A binder for this site has to satisfy several kinds of chemistry at once. The target, a DUF2007 domain-containing protein from a Planctomycetota bacterium, mixes acidic and basic side chains with exposed aromatic rings, aliphatic patches and backbone groups that need hydrogen-bond partners. Structures and outcomes here are all computed, and no binding has been measured.

Target sequence: MATDPNRPIVLTDYLTDIEARLLIGYLEDSEIPAFHGAIGGNSGWPVAGGYAQVIVRACDLERARIAMARMQSEPDPDEDFPGG

Starting nanobody: QVQLQESGGGLVQAGGSLRLSCAASRSIEDLPMTNWYRQPPGMQRELVATIRTLNRIDYADSVKGRFTISRDRARNTVYLQMNSLKPEDTGVYYCNAPMTDGDDFEKYDYWGQGTQVTVSS

In silico complex, binder last:
Amino acid sequence: MATDPNRPIVLTDYLTDIEARLLIGYLEDSEIPAFHGAIGGNSGWPVAGGYAQVIVRACDLERARIAMARMQSEPDPDEDFPGG
Amino acid sequence: QVQLQESGGGLVQAGGSLRLSCAASRSIEDLPMTNWYRQPPGMQRELVATIRTLNRIDYADSVKGRFTISRDRARNTVYLQMNSLKPEDTGVYYCNAPMTDGDDFEKYDYWGQGTQVTVSS
């Protein structure tokens, strides 16, 4: 239940498989275990390939949200540009 | 729960511009996806634009280059900037935020009440 620190929680959804793998890799590099969720199929949403979920443990949810927000606001560190 | 409220609709001449706003009752960073739909008179509701986690943005072909979706995290608001408006853009515009609740994996589909956009020739 609600108090289990390891219970699975959906961090986000409506990702492509590639986006989900990127987010999972980012989270795991930050020492946050993350998992592909089951693809829910019935939104009627016409956006291509966008039904993957990323799941984390309840105890990690806040850290995962912070990490995901950083990923969305930061440029790719491997880019050729000198920075920013 | 999430409450969504649209604003910014109105009557505008063809070639004009409007900016629609969708104010959310909680942080928009927690929403995996926010959409704009429109319902033209006598037609089915259709997707116009989406902004998703990881800043993925998609547009319907009919509005590409004319409409821009964006968000302002400080104001918990998603915008739709509509330029070069055409009579075909007339309709009720809806803000939509589907999500899966993290605790019990239930799906919720939040909708605003809609705002009318009328483009005269």

Numbering runs sequentially along each chain, without an antibody scheme. At the start, the nanobody's CDR1 lies against the target's Asp13, Tyr14 and Arg65, CDR2 meets the helices carrying Glu19 and Gln72, and CDR3 follows the strand around Val10. Each mutant is made from the best design so far and compared with it.

What happens with N55T and D58F in CDR2? The binder's Asn55 hydrogen-bonds to the backbone of target Gln72, while its Asp58 only grazes target Val47.

Result: The pair is predicted to impair binding, and the mutant cannot be placed reliably. Threonine may be too short for the hydrogen bond, but either substitution could be responsible.

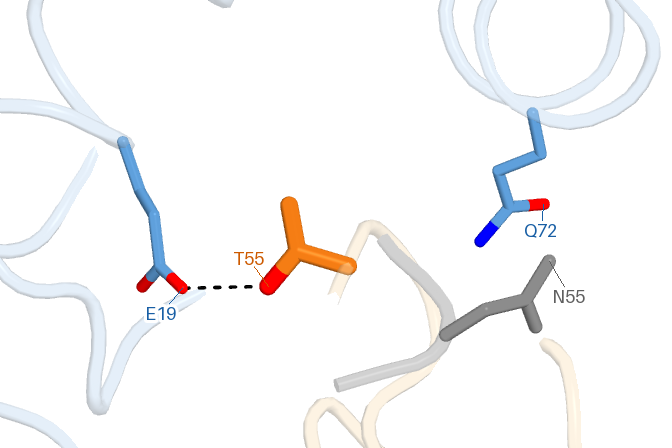
N55T near target Glu19 and Gln72, with the old side chain gray, the new one orange and target residues blue. In every panel, a dashed line is a polar contact in that particular model; the description keeps to bonds found in a majority of the models.

What about D58N alone, which removes the charge from the binder residue grazing target Val47?

Result: The substitution is predicted to be harmless, but brings no gain and is not kept. Asn58 finds no lasting partner, suggesting that this charge matters little.

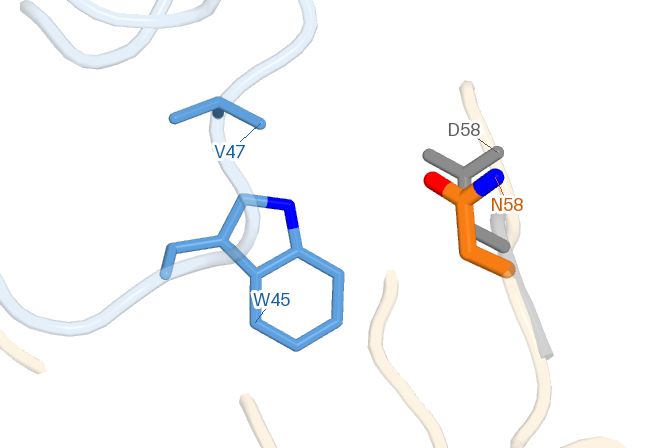
D58N beside target Trp45 and Val47.

How does K107R fare in CDR3, where the binder's lysine just brushes target Gly41?

Result: Computed binding goes up, and this becomes the best design so far. Arg107 forms a salt bridge with target Asp13, lies against Tyr14 and hydrogen-bonds to the backbone of Tyr51. The charge is unchanged, so the gain probably comes from the flat guanidinium group, which can serve several partners at once.

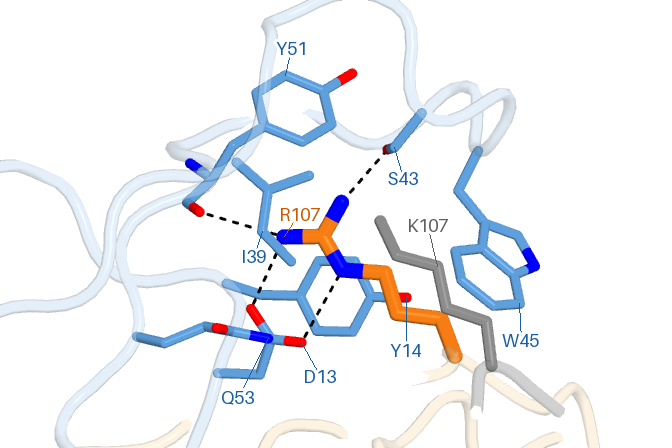
K107R among target residues including Asp13, Tyr14 and Tyr51.

What does L54G do in CDR2? The starting leucine rests against target Glu19 and Met71, and its backbone hydrogen-bonds to Gln72.

Result: It is predicted to diminish binding sharply, leaving no trustworthy pose. Glycine removes the nonpolar contact with the helices and may also loosen the loop.

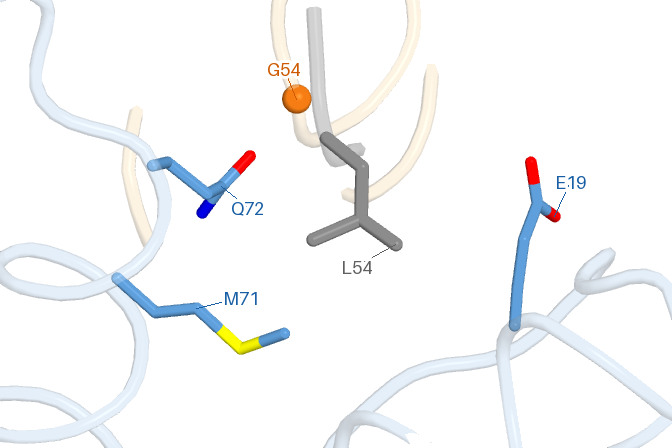
L54G laid onto the earlier design's pose, near target Glu19, Met71 and Gln72.

What follows from R107S with D109R in CDR3? The binder's Arg107 engages target Asp13, Tyr14 and Tyr51, and its Asp109 lies against target Trp45.

Result: Computed binding goes down steeply, and the pose is uncertain. An arginine two positions along apparently cannot replace Arg107, and the charge reversal may do its own damage.

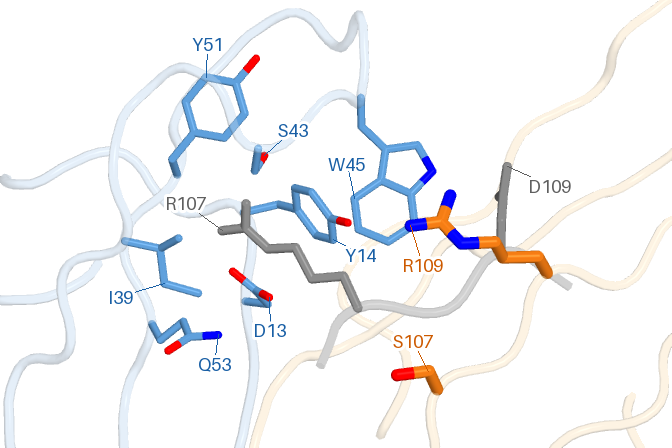
R107S and D109R laid onto the earlier design's pose, near target Asp13, Tyr14 and Trp45.

And if R107S comes with R26W? Besides replacing the partner of target Asp13, this removes a CDR1 positive charge close to target Arg65.

Result: The combination is predicted to be harmful, again without a dependable pose. Any relief from repulsion seems insufficient to offset the loss of Arg107.

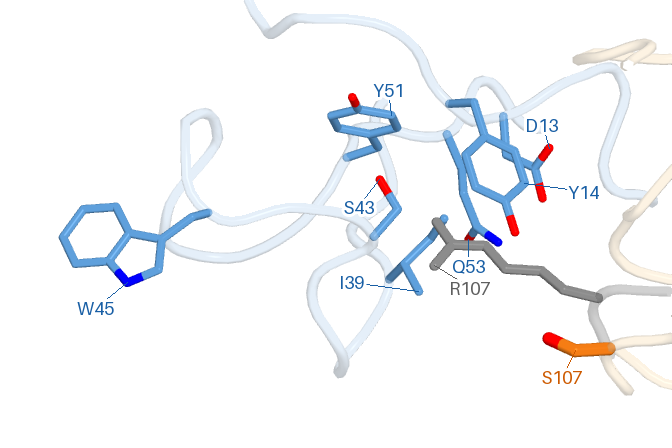
R107S near target Asp13, Tyr14 and Tyr51.

How do the aromatic substitutions M33F and M99W behave? Met33 in CDR1 touches target Tyr14 and Val47, while Met99 in CDR3 scarcely reaches Tyr14.

Result: They are predicted to impair binding, and no clear placement emerges. Rigid rings may crowd a space that flexible methionines fit, though the two effects cannot be separated.

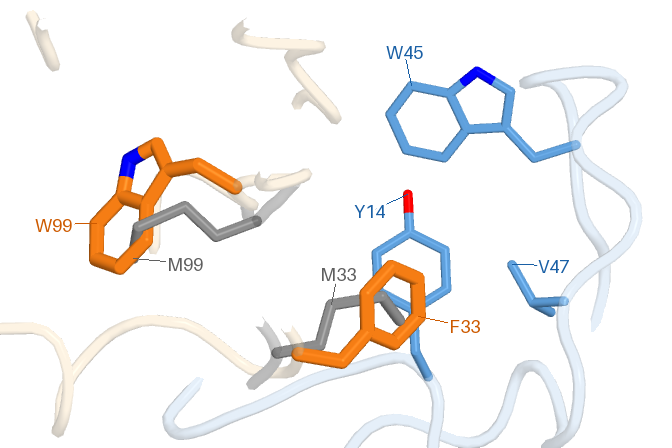
M33F and M99W near target Tyr14, Trp45 and Val47.

What comes of P98K and D103E in CDR3? The binder's Pro98 sits against target Tyr14 and Trp45, and its Asp103 pairs with target Arg7 and touches Ile9.

Result: Together they are predicted to boost binding, and both are carried forward. Lys98 keeps the Tyr14 contact, and Glu103 keeps both of its partners. The pose shifts, bringing binder Met33, Leu47 and Leu54 against target Tyr51, Trp45 and Leu15, respectively, and easing binder Arg26 away from target Arg65. This resettling may explain the gain, which neither substitution can claim alone.

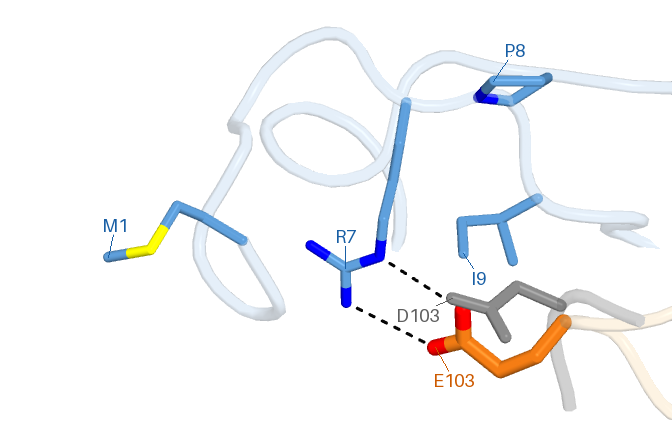
D103E beside target Arg7, Pro8 and Ile9.

What is the effect of L54F with R107S? The binder's Leu54 now touches target Leu15 and Gln72, while its Arg107 holds target Asp13, Tyr14 and the backbones of Gly40 and Tyr51.

Result: Computed binding goes down. Phe54 reaches further, adding target Glu19, Leu23 and Met71, but Ser107 barely meets the target. The lost polar network probably outweighs the broader packing.

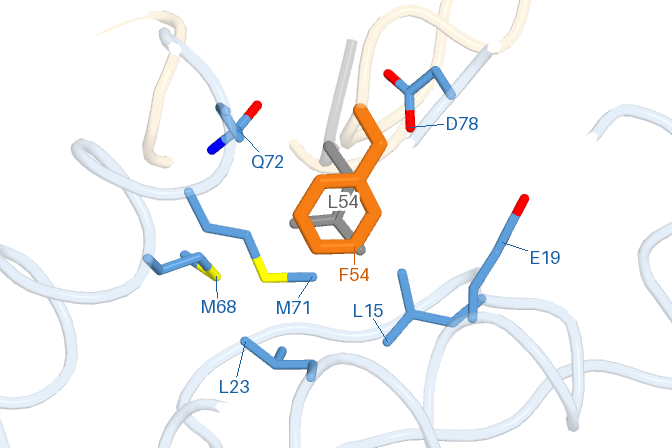
L54F near target Leu15, Glu19, Leu23, Met71 and Gln72.

Where do M33L and F105Y lead? The binder's Met33 contacts target Tyr14, Pro46 and Tyr51. In CDR3, Phe105 covers target Pro8, Val10 and Ile55 and makes a backbone hydrogen bond to Gln53.

Result: This mutant is predicted to diminish binding. Leu33 retains only Tyr14, perhaps because branched leucine lacks methionine's reach. Tyr105 gains a hydrogen bond to the Pro8 backbone but loses Ile55 and Gln53, so either substitution may contribute.

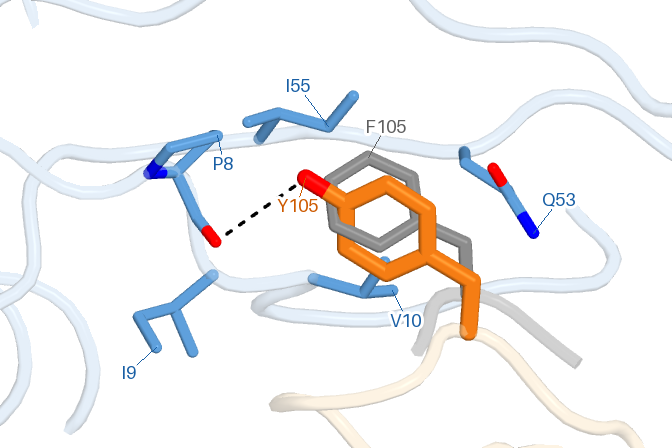
F105Y near target Pro8, Val10, Gln53 and Ile55.

What about L54I and R107L? These replace the binder's leucine against target Leu15 and Gln72 and its arginine at target Asp13.

Result: The pair is predicted to be very harmful, with no reliable pose. Leucine offers Asp13 neither charge nor hydrogen bonds, a likely cause, although isoleucine's different branching could add to it.

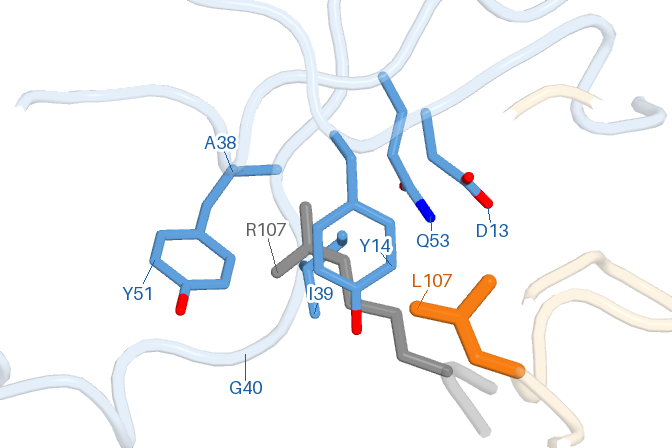
R107L near target Asp13, Tyr14, Gly40 and Tyr51.

How does F105Y fare alongside G102R? The binder's Phe105 lies on target Pro8, Val10 and Ile55, and Gly102 in CDR3 pairs backbone to backbone with target Val10.

Result: The two are predicted to improve binding and join the best design so far. Arg102 preserves the pairing, lies along target Ile9 and Leu61, and hydrogen-bonds to the backbones of Val10 and Leu11, despite the like charge of nearby Arg65. Tyr105 bonds to the Pro8 backbone, this time keeping Ile55 and Gln53. Binder Asp30 also regains a salt bridge with target Arg65. A firmer hold on the strand is the likely reason, though the credit cannot be divided.

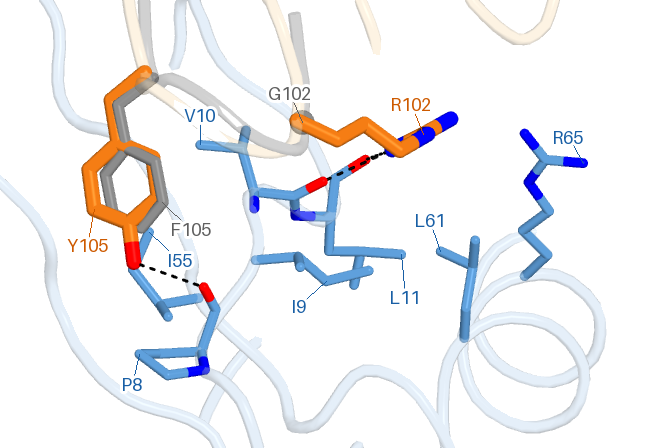
F105Y and G102R near target Pro8, Ile9, Val10, Leu11 and Leu61.

What happens with R102F and R107N, which replace the binder's arginines at the target's Val10 strand and at Asp13?

Result: Computed binding goes down markedly. Phe102 touches target Ile9 and Val10 without hydrogen-bonding, and Asn107 only skims the surface. Bulk alone and polarity alone each seem to cover just part of arginine's role.

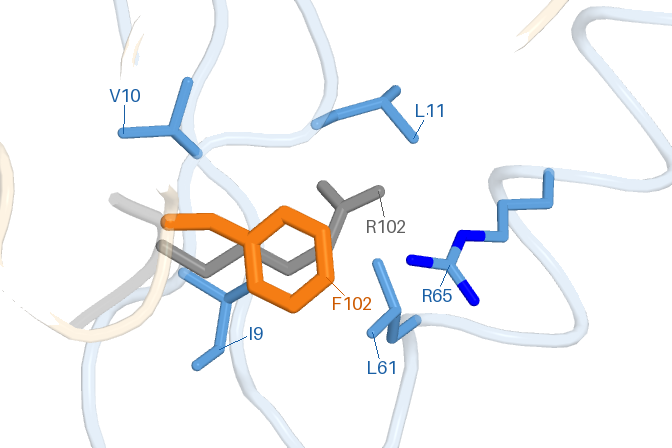
R102F near target Ile9, Val10, Leu11 and Leu61.

How do M33L and L54F work together? The binder's Met33 touches target Tyr14, Pro46 and Tyr51, and its Leu54 meets target Leu15, Met68 and Gln72.

Result: They are predicted to impair binding. Phe54 adds target Leu23 and Met71, but neighboring binder residues lose some packing, and Leu33 again keeps only Tyr14. That recurring loss casts suspicion on M33L without clearing L54F.

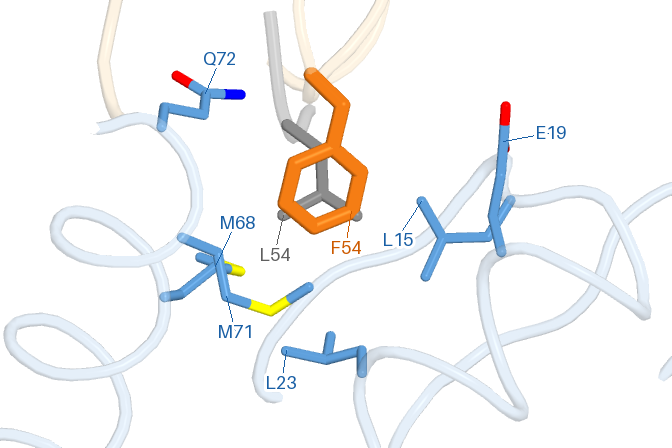
L54F near target Leu15, Leu23, Met68 and Met71.

What do D58I and R102S bring? The binder's Asp58 now rests on target Pro46, while its Arg102 grips the target strand from Ile9 to Leu11.

Result: They are predicted to diminish binding greatly. Ile58 touches target Ala48 instead, and Ser102 hardly contacts the strand. Losing the arginine's packing and hydrogen bonds is the likelier cause.

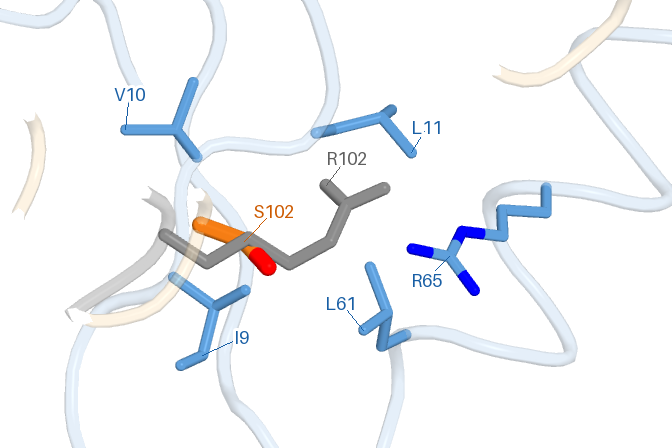
R102S near target Ile9, Val10 and Leu11.

What about E29D with R107P? Glu29 in CDR1 only brushes target Arg65, and the binder's Arg107 bridges target Asp13, Tyr14, Gly40 and Tyr51.

Result: This mutant is predicted to be strongly harmful. Asp29 has no stable contact, and Pro107 merely grazes Tyr14. Proline cannot donate hydrogen bonds and may distort CDR3, since binder Tyr105 also loses target Pro8 and Gln53.

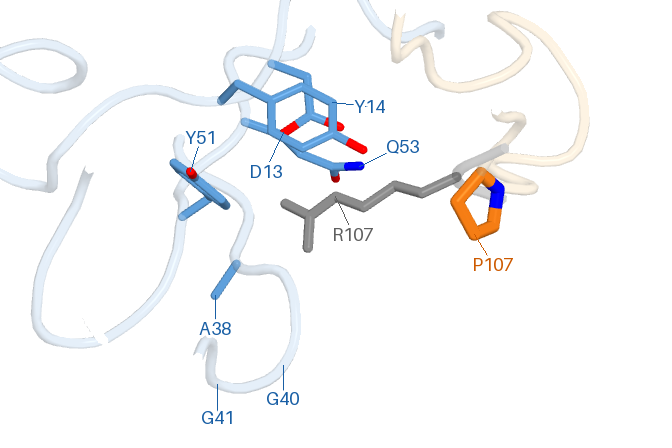
R107P near target Asp13, Tyr14, Gly40 and Tyr51.

How do R56N and R107K compare with the arginines they replace? Arg56 in CDR2 forms a salt bridge with target Glu19, and the binder's Arg107 forms one with target Asp13.

Result: Computed binding goes down. Asn56 keeps a hydrogen bond to Glu19 but has no charge. Lys107 retains its salt bridge yet loses Tyr14 and the backbone bonds, again suggesting that charge is only part of what this position needs.

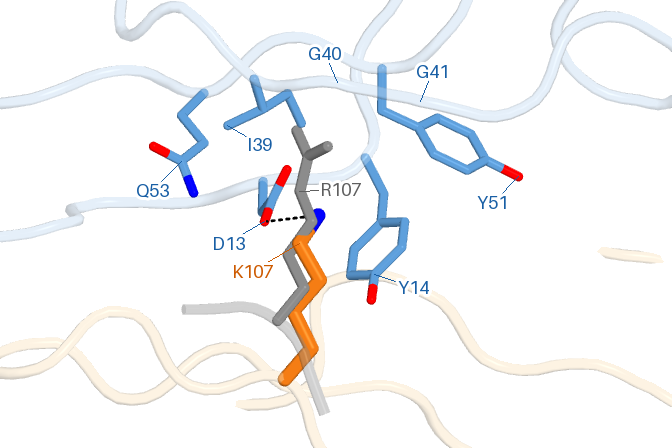
R107K near target Asp13, Tyr14, Gly40 and Tyr51.

The best design overall carries P98K, G102R, D103E, F105Y and K107R, all in CDR3. It is predicted to bind far better than the start, with a confidently modelled interface.

Final nanobody: QVQLQESGGGLVQAGGSLRLSCAASRSIEDLPMTNWYRQPPGMQRELVATIRTLNRIDYADSVKGRFTISRDRARNTVYLQMNSLKPEDTGVYYCNAKMTDREDYERYDYWGQGTQVTVSS

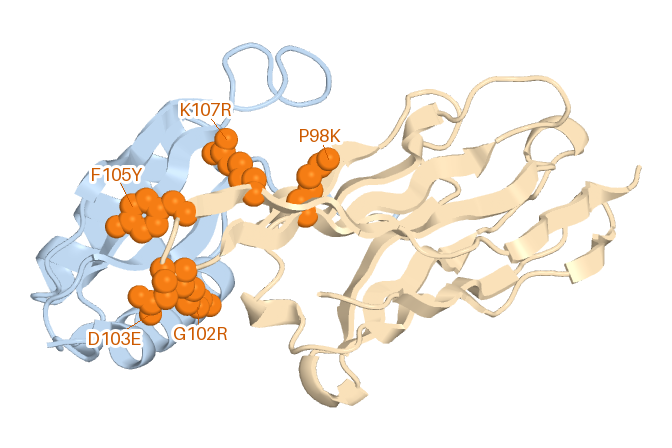
The final complex, with the target pale blue, the binder pale orange and side chains that differ from the start as orange spheres.

The predictions favor a CDR3 that combines packing with hydrogen bonds to the target's backbone. The clearest preference is arginine at binder position 107, serving target Asp13, Tyr14, Gly40 and Tyr51 together. Arg102 and Tyr105 suit the target strand from Pro8 to Leu11, with an acid at binder 103 facing target Arg7 and Lys98 against target Tyr14, although these four arrive only in pairs.

Elsewhere, the models favor keeping flexible Met33 by target Tyr14, nonpolar Leu54 against the helices, Arg56 opposite target Glu19 and Asp30 opposite target Arg65. They argue against glycine at binder 54, against replacing either Arg102 or Arg107, and, more tentatively, against adding aromatic bulk at 33, 54 or 99 simply to cover more surface.